Scientist: This site on a bacterial toxin poses a mixed chemical problem: its strands carry greasy side chains, while nearby helices and loops carry charges of both signs. An antibody Fv has to cover the former without burying the latter unpaired.

The target sequence: MDPVILGSARKHGISDDDMLHAYRNPIRVFDLDDLIMLVGPDESARLVEIGVAGSEGVDFIVHAMTARRRFLE

The starting Fv: VH: QVQLQESGPGLVKPSQTLSLTCSFSGFSLSTLGMGVGWIRQPSGKGLEWLAHIDYTDDKDYNPSLKSRLTISKDTSKNQVSLKITSVTAADTAVYFCAHDSLRSLDREYWGQGTLVTVSS VL: DIQMTQSTSSLSASVGDRVTITCRASQSIRKDLNWYQQKPGKAVKLLIYYASYLGSGVPSRFSGSGSGTDYTLTISSLQQEDFATYFCQQDKSLPLTFGQGTKLEIK

Predicted complex (target, then binder):
């Protein structure tokens, strides 16, 4: 099922297509309890971090930006 | 349990600066995804969003207030502050702080509000 | 700014009634819409997020629907504790904006 993208995820200028590409192709996954952080490439192969919150069987993309160093190490 | 409580001066004279504090417990603004916002409600009227600050110190303001607003946080004290400069009678309202979290979209916690009256 | 309009400011109803409250945005908000309940002396409560998802602890008699510019909150069988003021709020773009509210009163 496709994730729902919230306004909070668009705050840093990552396009919906780039968010979805990274969401579908994660290279790192961090379980932060109530939030999953995915790291994956955008459509130009730049690494982005994608914050995902699950609710009622649906994934919500709540955060997206250029991947920060703490998630690349 | 998340709890928030607003405190303010009650009465402020026109042209002065209004200072409000939101004291909270049950979460930290250093935790990823946490945020606090300010909303006000004039008597018998609707809600007006004022400002928001998040765990990264990212700040957003209602542009209609033309930079009269300053929001800040003190993470060690679990407090968020809002200042409104050059107040007028139009700033008389109940002021609320509210907590939101990217980690729990189904929950939002509001304080009970504090009344501020701007009067000569 | 995106203006949110609740055309009905006050609504009278009886316990057991089905109640619908409407909210219109001045432009499409792509379901980035929340509903809140406000009672005197109580903290404001989130009822619905993303147009149709129930807030934590919200009874199933509450439901939300809509898309684009037109949204509704429905209470399927009104209870005594549901008499309150209801606000919609868009979450698509800053500044966040609220409807003026609909006060639900006992008939």
């Amino acid at each position: 099922m496709d994730p729902v993208i919230l306004g909070s995820a668009r705050k840093h200028g990552i396009s919906d297509d780039d968010m979805l590409h990274a969401y579908r192709n994660p290279i790192r996954v961090f379980d932060l309890d109530d939030l999953i952080m995915l790291v994956g490439p955008d459509e130009s192969a730049r690494l982005v971090e994608i914050g995902v919150a699950g609710s009622e069987g649906v994934d919500f993309i709540v955060h997206a930006m250029t991947a920060r160093r703490r998630f690349l190490e | 349990q998340v709890q928030l409580q607003e405190s303010g001066p009650g009465l402020v004279k026109p042209s002065q600066t209004l200072s409000l504090t939101c004291s909270f417990s049950g979460f930290s603004l250093s935790t990823l995804g946490m945020g606090v916002g300010w909303i006000r409600q004039p008597s018998g009227k609707g809600l007006e969003w004022l400002a928001h600050i998040d765990y990264t110190d990212d700040k957003d303001y209602n542009p209609s207030l033309k930079s009269r607003l300053t929001i800040s946080k003190d993470t060690s004290k679990n407090q968020v502050s809002l200042k409104i400069t050059s107040v007028t009678a139009a700033d008389t309202a109940v002021y609320f702080c509210a907590h939101d979290s990217l980690r729990s979209l189904d929950r939002e916690y509001w304080g009970q509000g504090t009344l501020v009256t701007v009067s000569s | 700014d995106i203006q949110m309009t609740q055309s009905t400011s006050s609504l009278s109803a009886s316990v057991g009634d089905r109640v619908t409250i409407t909210c219109r945005a001045s432009q499409s908000i792509r379901k980035d819409l929340n509903w809140y309940q406000q009672k005197p002396g109580k903290a404001v409560k989130l009822l619905i997020y993303y147009a149709s998802y129930l807030g934590s602890g919200v009874p199933s008699r509450f439901s939300g629907s809509g898309s684009g510019t037109d949204y509704t909150l429905t209470i399927s069988s009104l209870q005594q504790e549901d008499f309150a003021t209801y606000f919609c709020q868009q979450d698509k773009s800053l500044p966040l904006t609220f409807g003026q509210g609909t006060k639900l009163e006992i008939k």

Numbering runs sequentially along each chain rather than by an antibody scheme. What do the comparisons rest on?

Colleague: Every structure and binding outcome here is computed, not measured. Each variant is compared with the working design, the best one so far.

Scientist: Heavy-chain Leu32 and Leu102 rest on target Met37 and Val62 respectively, and light-chain framework Tyr49 hydrogen-bonds to target Ser55. How do heavy-chain Leu32→Phe and Leu102→Val with light-chain Tyr49→Leu change affinity?

Colleague: They are predicted to lower it sharply, so the start stays. No reliable pose emerges, leaving no contacts to explain the drop, though leucine cannot supply tyrosine's hydroxyl.

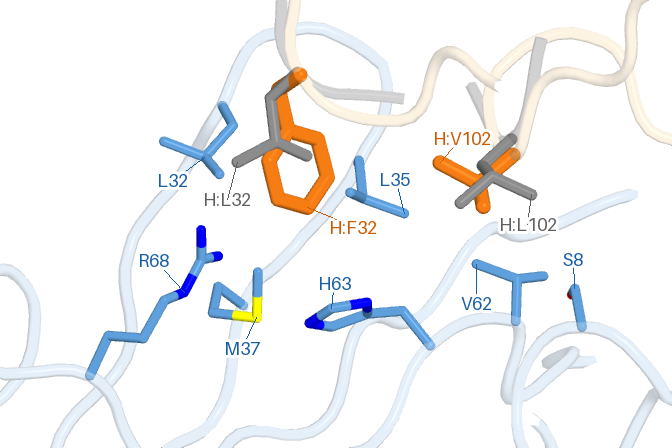
Heavy-chain Leu32→Phe and Leu102→Val, old side chains gray and new ones orange, with target residues including Met37 and Val62 in blue. Here and below, any dashes link polar atoms that lie close in one sampled model; the discussion ignores those that don't recur across predictions.

Scientist: In CDR-L3, light-chain Asp91 grazes target Gly7, and light-chain Lys92 has no steady partner. How would Asp91→Ala and Lys92→Tyr change the interaction?

Colleague: They would greatly strengthen it, as modelled, and this becomes the working design. Tyr92 lies against target Arg10. Hydrogen bonds also appear from heavy-chain Tyr55 and Asp58 to target Arg68 and His12, and from light-chain Asp32 to the target's Gly7 backbone. Removing two unpaired charges may let the interface settle, but neither swap is isolated.

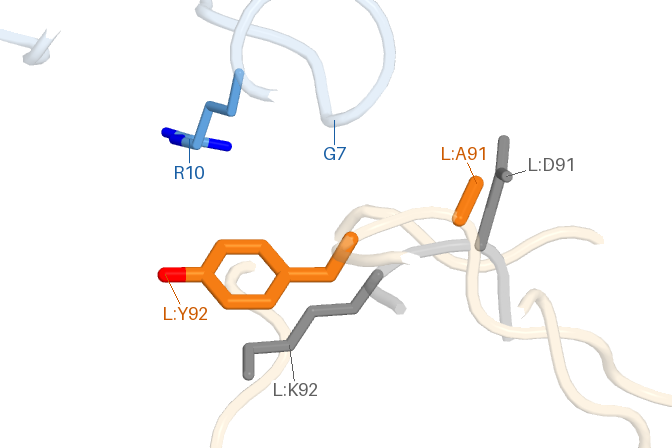
Light-chain Lys92→Tyr and Asp91→Ala beside target Gly7 and Arg10.

Scientist: Heavy-chain Leu105, in CDR-H3, nestles against target Leu6, Phe60 and Val62. Light-chain Arg30 brushes target Asp16, and light-chain Tyr49 bonds to target Ser55. What do Leu105→Ile, Arg30→Tyr and Tyr49→Ala do to complex formation?

Colleague: It is predicted to be disfavoured. Ile105 touches target Ser55 and Phe60 but leaves Leu6 and Val62, and neither new light-chain residue holds a contact. Poorer hydrophobic fit and the missing hydrogen bond are plausible costs.

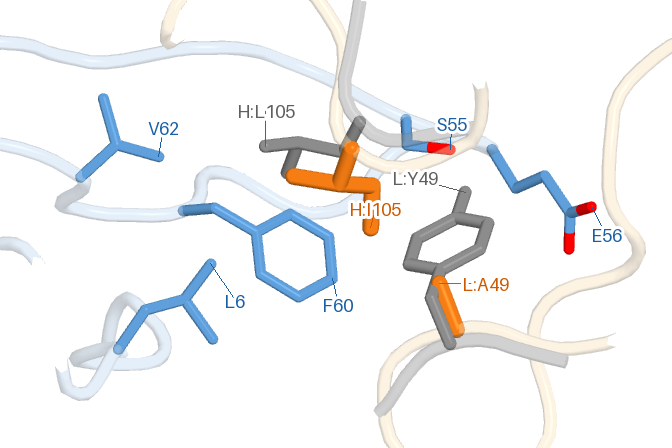
Heavy-chain Leu105→Ile and light-chain Tyr49→Ala near target Leu6, Ser55, Phe60 and Val62.

Scientist: Heavy-chain Asp58 pairs with target Lys11 and His12. Light-chain Tyr50 covers target Val4, Leu6 and Phe60, sharing the latter two with heavy-chain Leu105. Does a design with Asp58→Leu, Tyr50→Ile and Leu105→Tyr outperform the working design?

Colleague: No, it is predicted to underperform badly, with no dependable pose. Losing a salt bridge while reshaping two packing residues may be too much, but the blame cannot be divided.

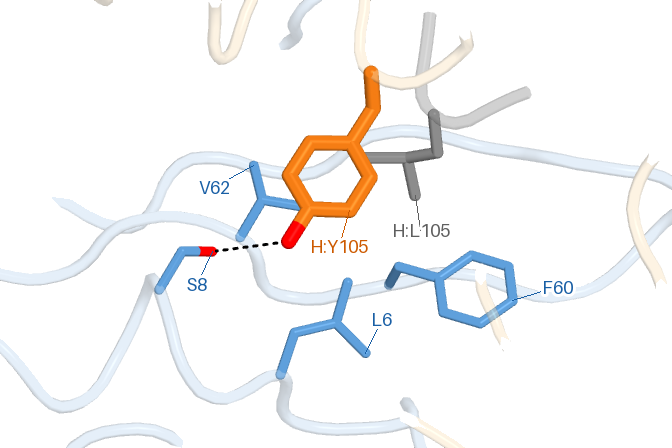
Heavy-chain Leu105→Tyr with target Leu6, Ser8, Phe60 and Val62.

Scientist: Light-chain Arg30 only skims target Asp16, as light-chain Ala91 does target Gly7 and Ser8. Any binding benefit from Arg30→Ser and Ala91→Asp?

Colleague: None, the pair is a predicted liability. Ser30 has no steady contact, Asp91 still only skims the surface, and light-chain Tyr92 comes off target Arg10. Aspartate may pay to shed water here without gaining a partner, although Ser30 could contribute.

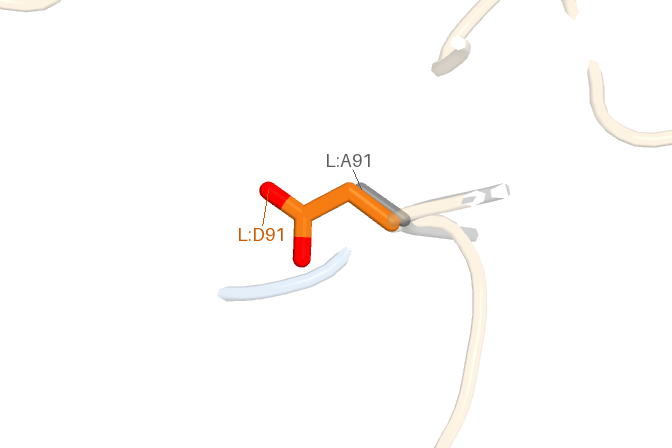
Light-chain Ala91→Asp, with no target residue near enough to draw.

Scientist: Heavy-chain Asp60 forms a salt bridge with target Lys11, and light-chain Tyr50 spans target Val4, Leu6 and Phe60. What's the verdict on Asp60→Pro and Tyr50→Arg?

Colleague: Unfavourable, with much weaker predicted binding. Pro60 loses the bridge, although heavy-chain Asp54 picks up that lysine. Arg50 misses target Val4, and hydrogen bonds to target Arg68 and His12 vanish. A charged side chain probably suits the greasy strands less than an aromatic ring does.

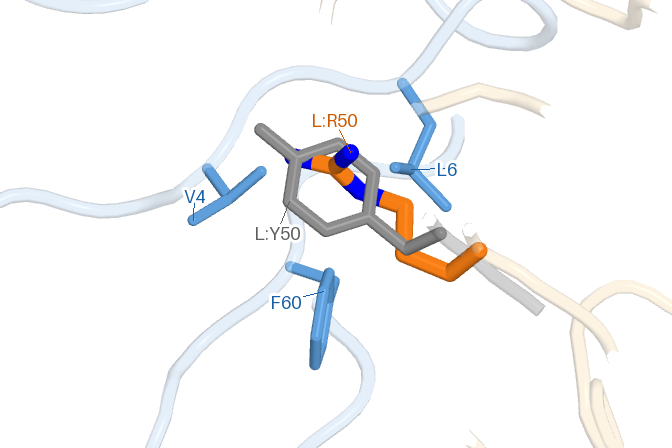
Light-chain Tyr50→Arg against target Val4, Leu6 and Phe60.

Scientist: Heavy-chain Leu32, in CDR-H1, now sits against the target's Leu32 and Leu35, while heavy-chain Ser104 has no steady partner. How do Leu32→Ile and Ser104→His in the heavy chain change affinity?

Colleague: They are expected to raise it, and both join the working design. Ile32 meets target Leu32 and Arg70, and His104 hydrogen-bonds to target Asp34. Heavy-chain Arg103 gains the target's Asp33 backbone and Leu35, though light-chain Tyr92 loses its packing against target Arg10. A closer hold on the target's acidic loop may explain the pair's gain.

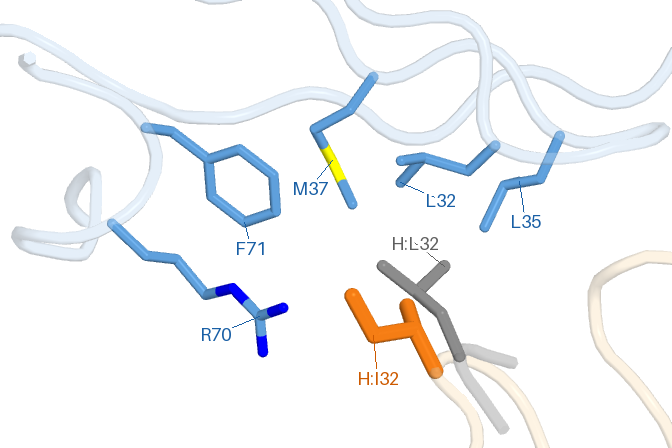
Heavy-chain Leu32→Ile among target Leu32, Leu35, Met37 and Arg70.

Scientist: Heavy-chain Leu102 leans on target Val62 and His63, and light-chain Asp32 bonds to the target's Gly7 backbone. How would Leu102→Ile and Asp32→Lys change the interaction?

Colleague: They would weaken it severely, by prediction, and no pose is trustworthy. Lysine cannot accept a hydrogen bond as aspartate does, which may matter, as may isoleucine's different branching.

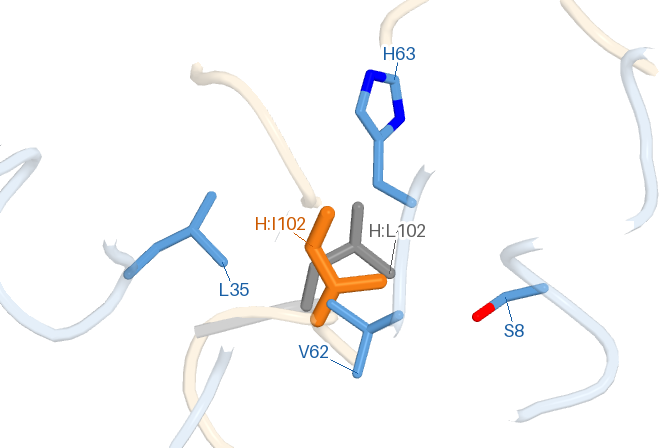
Heavy-chain Leu102→Ile near target Ser8, Leu35, Val62 and His63.

Scientist: Take that backbone-bonded light-chain Asp32 again, and heavy-chain Leu105 on target Leu6, Phe60 and Val62. What happens to complex formation with Asp32→Leu and Leu105→Met?

Colleague: It is predicted to be strongly disfavoured. Met105 keeps only target Phe60. The new light-chain leucine trades the hydrogen bond for contact with target Leu6, which light-chain Tyr50 loses. Hydrophobicity alone seems a poor substitute for shape and a polar anchor.

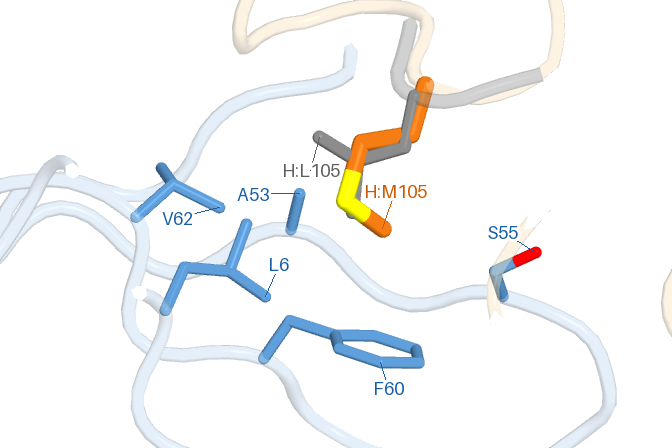
Heavy-chain Leu105→Met with target Leu6, Phe60 and Val62.

Scientist: Heavy-chain Arg103 bonds to the backbone of target Leu32 and Asp33 and lies along Leu32, Asp34 and Leu35. Light-chain Tyr49 holds target Ser55. Does Arg103→Trp with Tyr49→Thr beat the working design?

Colleague: No, its modelled binding falls far short. Trp103 still touches target Asp34 and Leu35 but makes neither backbone bond, and Thr49 loses target Ser55. Aromatic bulk apparently cannot make up for those hydrogen bonds.

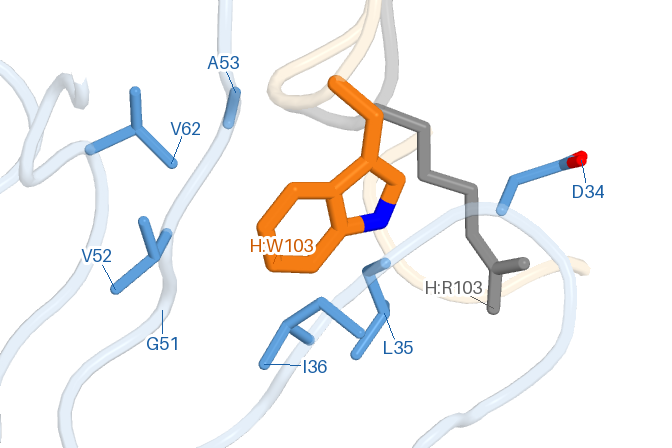
Heavy-chain Arg103→Trp beside target Asp34, Leu35 and Val62.

Scientist: Heavy-chain Ile32 contacts target Leu32 and Arg70, while heavy-chain Met34 has no lasting target contact. Any benefit from Ile32→Leu and Met34→Asn?

Colleague: None, computed binding is weaker. The restored leucine touches target Leu35 instead, Asn34 finds no partner, and heavy-chain Arg103 stops packing against target Asp34 and Leu35. CDR-H1 may help position CDR-H3, through either changed residue.

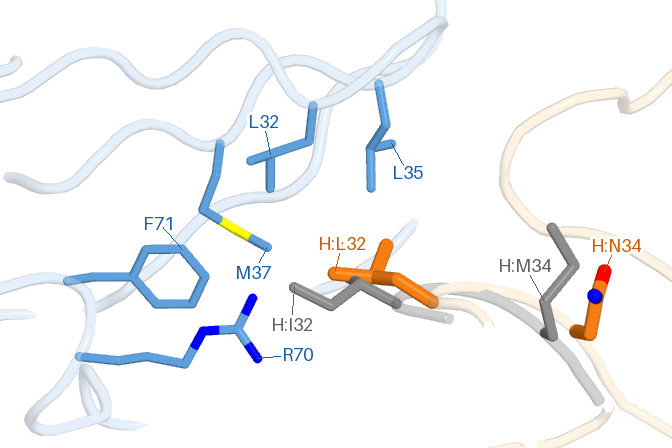
Heavy-chain Ile32→Leu and Met34→Asn near target Leu32, Leu35 and Arg70.

Scientist: Heavy-chain Leu102 meets target Val62 and His63, heavy-chain His104 bonds to target Asp34, and light-chain Tyr92 now just grazes target Gly7 and Arg10. What's the verdict on Leu102→Tyr, His104→Asn and Tyr92→His?

Colleague: Unfavourable, with weaker predicted binding. Tyr102 and His92 keep the same neighbours, but Asn104 scarcely reaches target Asp34, and heavy-chain Arg103 loses target Asp33 and Leu35. A looser hold on that loop is a likely cause.

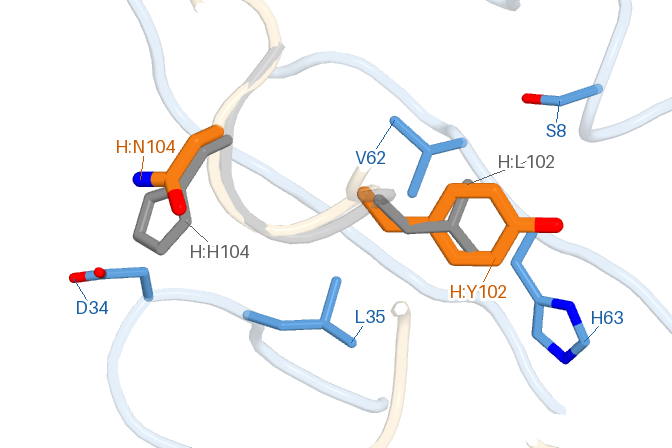
Heavy-chain Leu102→Tyr and His104→Asn with target Asp34, Val62 and His63.

Scientist: Light-chain Arg30 now bridges to target Asp16 but sits near the like charge of target Arg10. Light-chain Tyr53 rests on target Glu56 and Phe60. How do Arg30→Tyr and Tyr53→Leu change affinity?

Colleague: They leave predicted affinity about the same, so the working design stays. Leu53 keeps both contacts, while Tyr30 makes no steady one. Giving up an attraction and a repulsion together may roughly cancel.

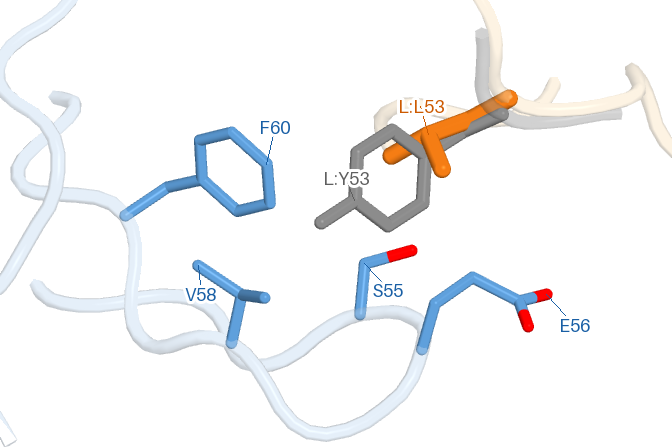
Light-chain Tyr53→Leu against target Glu56, Val58 and Phe60.

Scientist: With heavy-chain Leu102 on target Val62 and His63, and light-chain Asp32 bonded to target Gly7, how would Leu102→Ala and Asp32→Leu change the interaction?

Colleague: They are expected to weaken it greatly. Without a credible pose the reason is uncertain, but alanine offers little packing surface and leucine's side chain cannot hydrogen-bond.

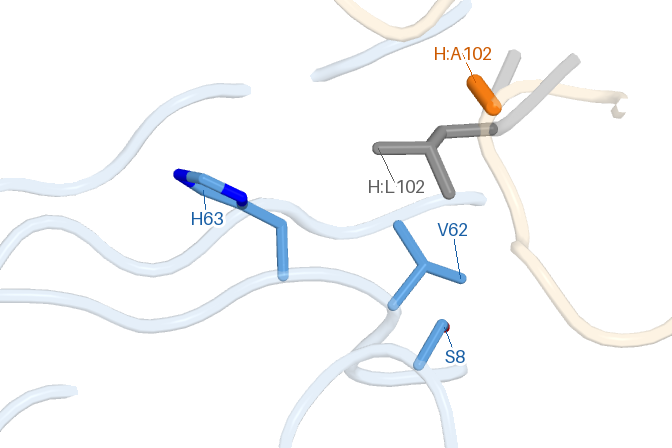
Heavy-chain Leu102→Ala, laid onto the earlier design's pose, near target Ser8, Val62 and His63.

Scientist: Heavy-chain Thr31 has no steady contact, heavy-chain His104 holds target Asp34, and light-chain Ala91 brushes target Gly7. What do Thr31→Glu, His104→Arg and Ala91→Gly mean for complex formation?

Colleague: It is predicted to be disfavoured. Glu31 and Gly91 add no contacts, and Arg104 hardly meets target Asp34 despite the opposite charge. Heavy-chain Arg103 loses both backbone bonds, which may be the main cost.

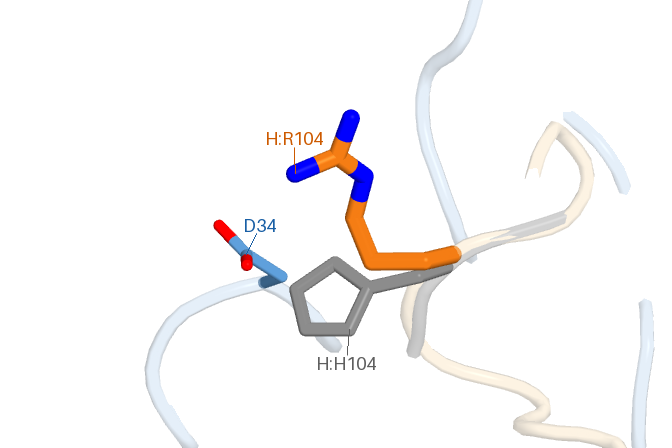
Heavy-chain His104→Arg beside target Asp34.

Scientist: Heavy-chain Thr56, in CDR-H2, just reaches target Arg68. Heavy-chain His104 bonds to target Asp34, and light-chain Tyr53 lies on target Glu56 and Phe60. Does a design with Thr56→Asp, His104→Ser and Tyr53→Phe outperform the working design?

Colleague: Yes, it is predicted to outperform it and takes its place. Asp56 forms salt bridges with target Arg68 and Arg70, and Phe53 adds target Val58, while Ser104 gives up target Asp34. The new charge pairs and packing plausibly outweigh that loss, though no swap is tested alone.

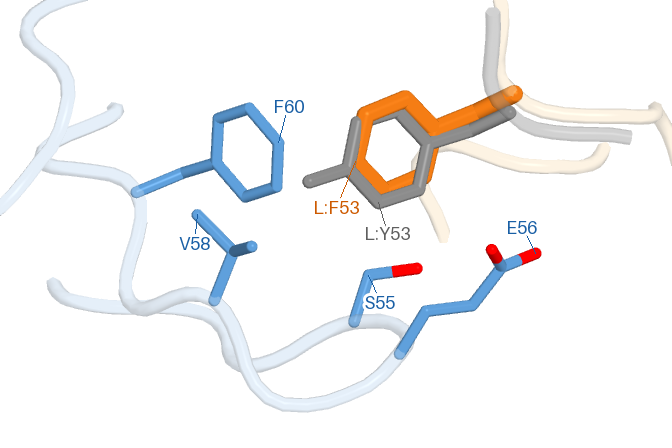
Light-chain Tyr53→Phe with target Glu56, Val58 and Phe60.

Scientist: Heavy-chain Asp58 and Asp60 both pair with target Lys11, the former also bonding to target His12. Heavy-chain Leu105 covers target Leu6, Phe60 and Val62. Any benefit from Asp58→Leu, Asp60→Glu and Leu105→Lys?

Colleague: None, they are a large predicted liability. Glu60 keeps its salt bridge, but Leu58 merely leans on target His12, and Lys105 loses target Phe60. Removing charge from a polar patch while adding it to a greasy one probably hurts at both.

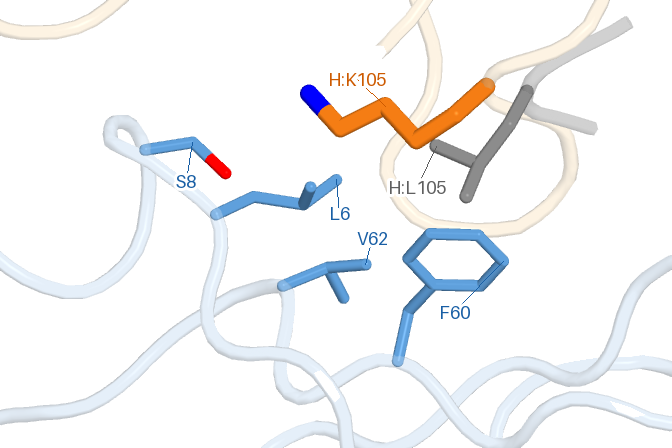
Heavy-chain Leu105→Lys among target Leu6, Ser8, Phe60 and Val62.

Scientist: Which design ranks highest overall?

Colleague: The one carrying heavy-chain Leu32→Ile and Thr56→Asp with light-chain Tyr53→Phe, Asp91→Ala and Lys92→Tyr. Its predicted binding is far better than the start's, and its interface is modelled with confidence.

Its sequence: VH: QVQLQESGPGLVKPSQTLSLTCSFSGFSLSTIGMGVGWIRQPSGKGLEWLAHIDYDDDKDYNPSLKSRLTISKDTSKNQVSLKITSVTAADTAVYFCAHDSLRSLDREYWGQGTLVTVSS VL: DIQMTQSTSSLSASVGDRVTITCRASQSIRKDLNWYQQKPGKAVKLLIYYASFLGSGVPSRFSGSGSGTDYTLTISSLQQEDFATYFCQQAYSLPLTFGQGTKLEIK

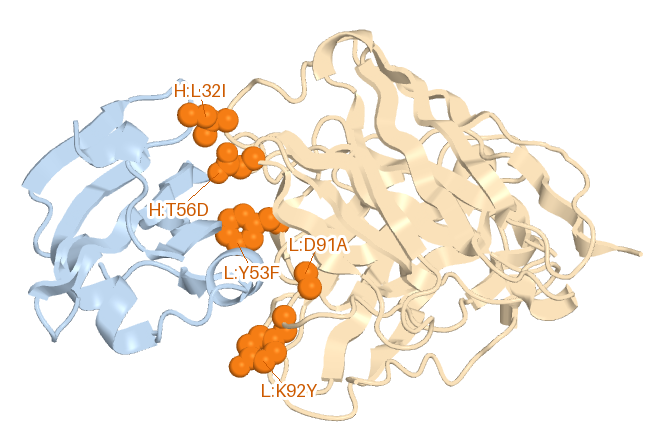
The whole final complex, target pale blue and binder pale orange, with side chains that differ from the start as orange spheres.

Scientist: So what does this target want from a binder?

Colleague: The predictions favour well-fitted, uncharged side chains over the target's strands: heavy-chain Leu102 and Leu105 around target Val62, and light-chain Tyr50 and Phe53 around target Phe60. Leucine also seems tolerated at light-chain position 53.

Around that patch, they favour heavy-chain aspartates at 56, 58 and 60 facing target Arg68, Arg70 and Lys11. Hydrogen bonds come from heavy-chain Arg103 to the acidic loop's backbone, heavy-chain Tyr55 to target Arg68, and light-chain Asp32 and Tyr49 to target Gly7 and Ser55. Heavy-chain Ile32 and a small, neutral light-chain Ala91 accompany gains, while heavy-chain His104 appears dispensable.

They disfavour charge on the greasy patch, reshaping either CDR-H3 leucine, and trading hydrogen bonds for hydrophobic bulk. Because the swaps come in groups, these preferences are inferred from recurring patterns rather than established one position at a time.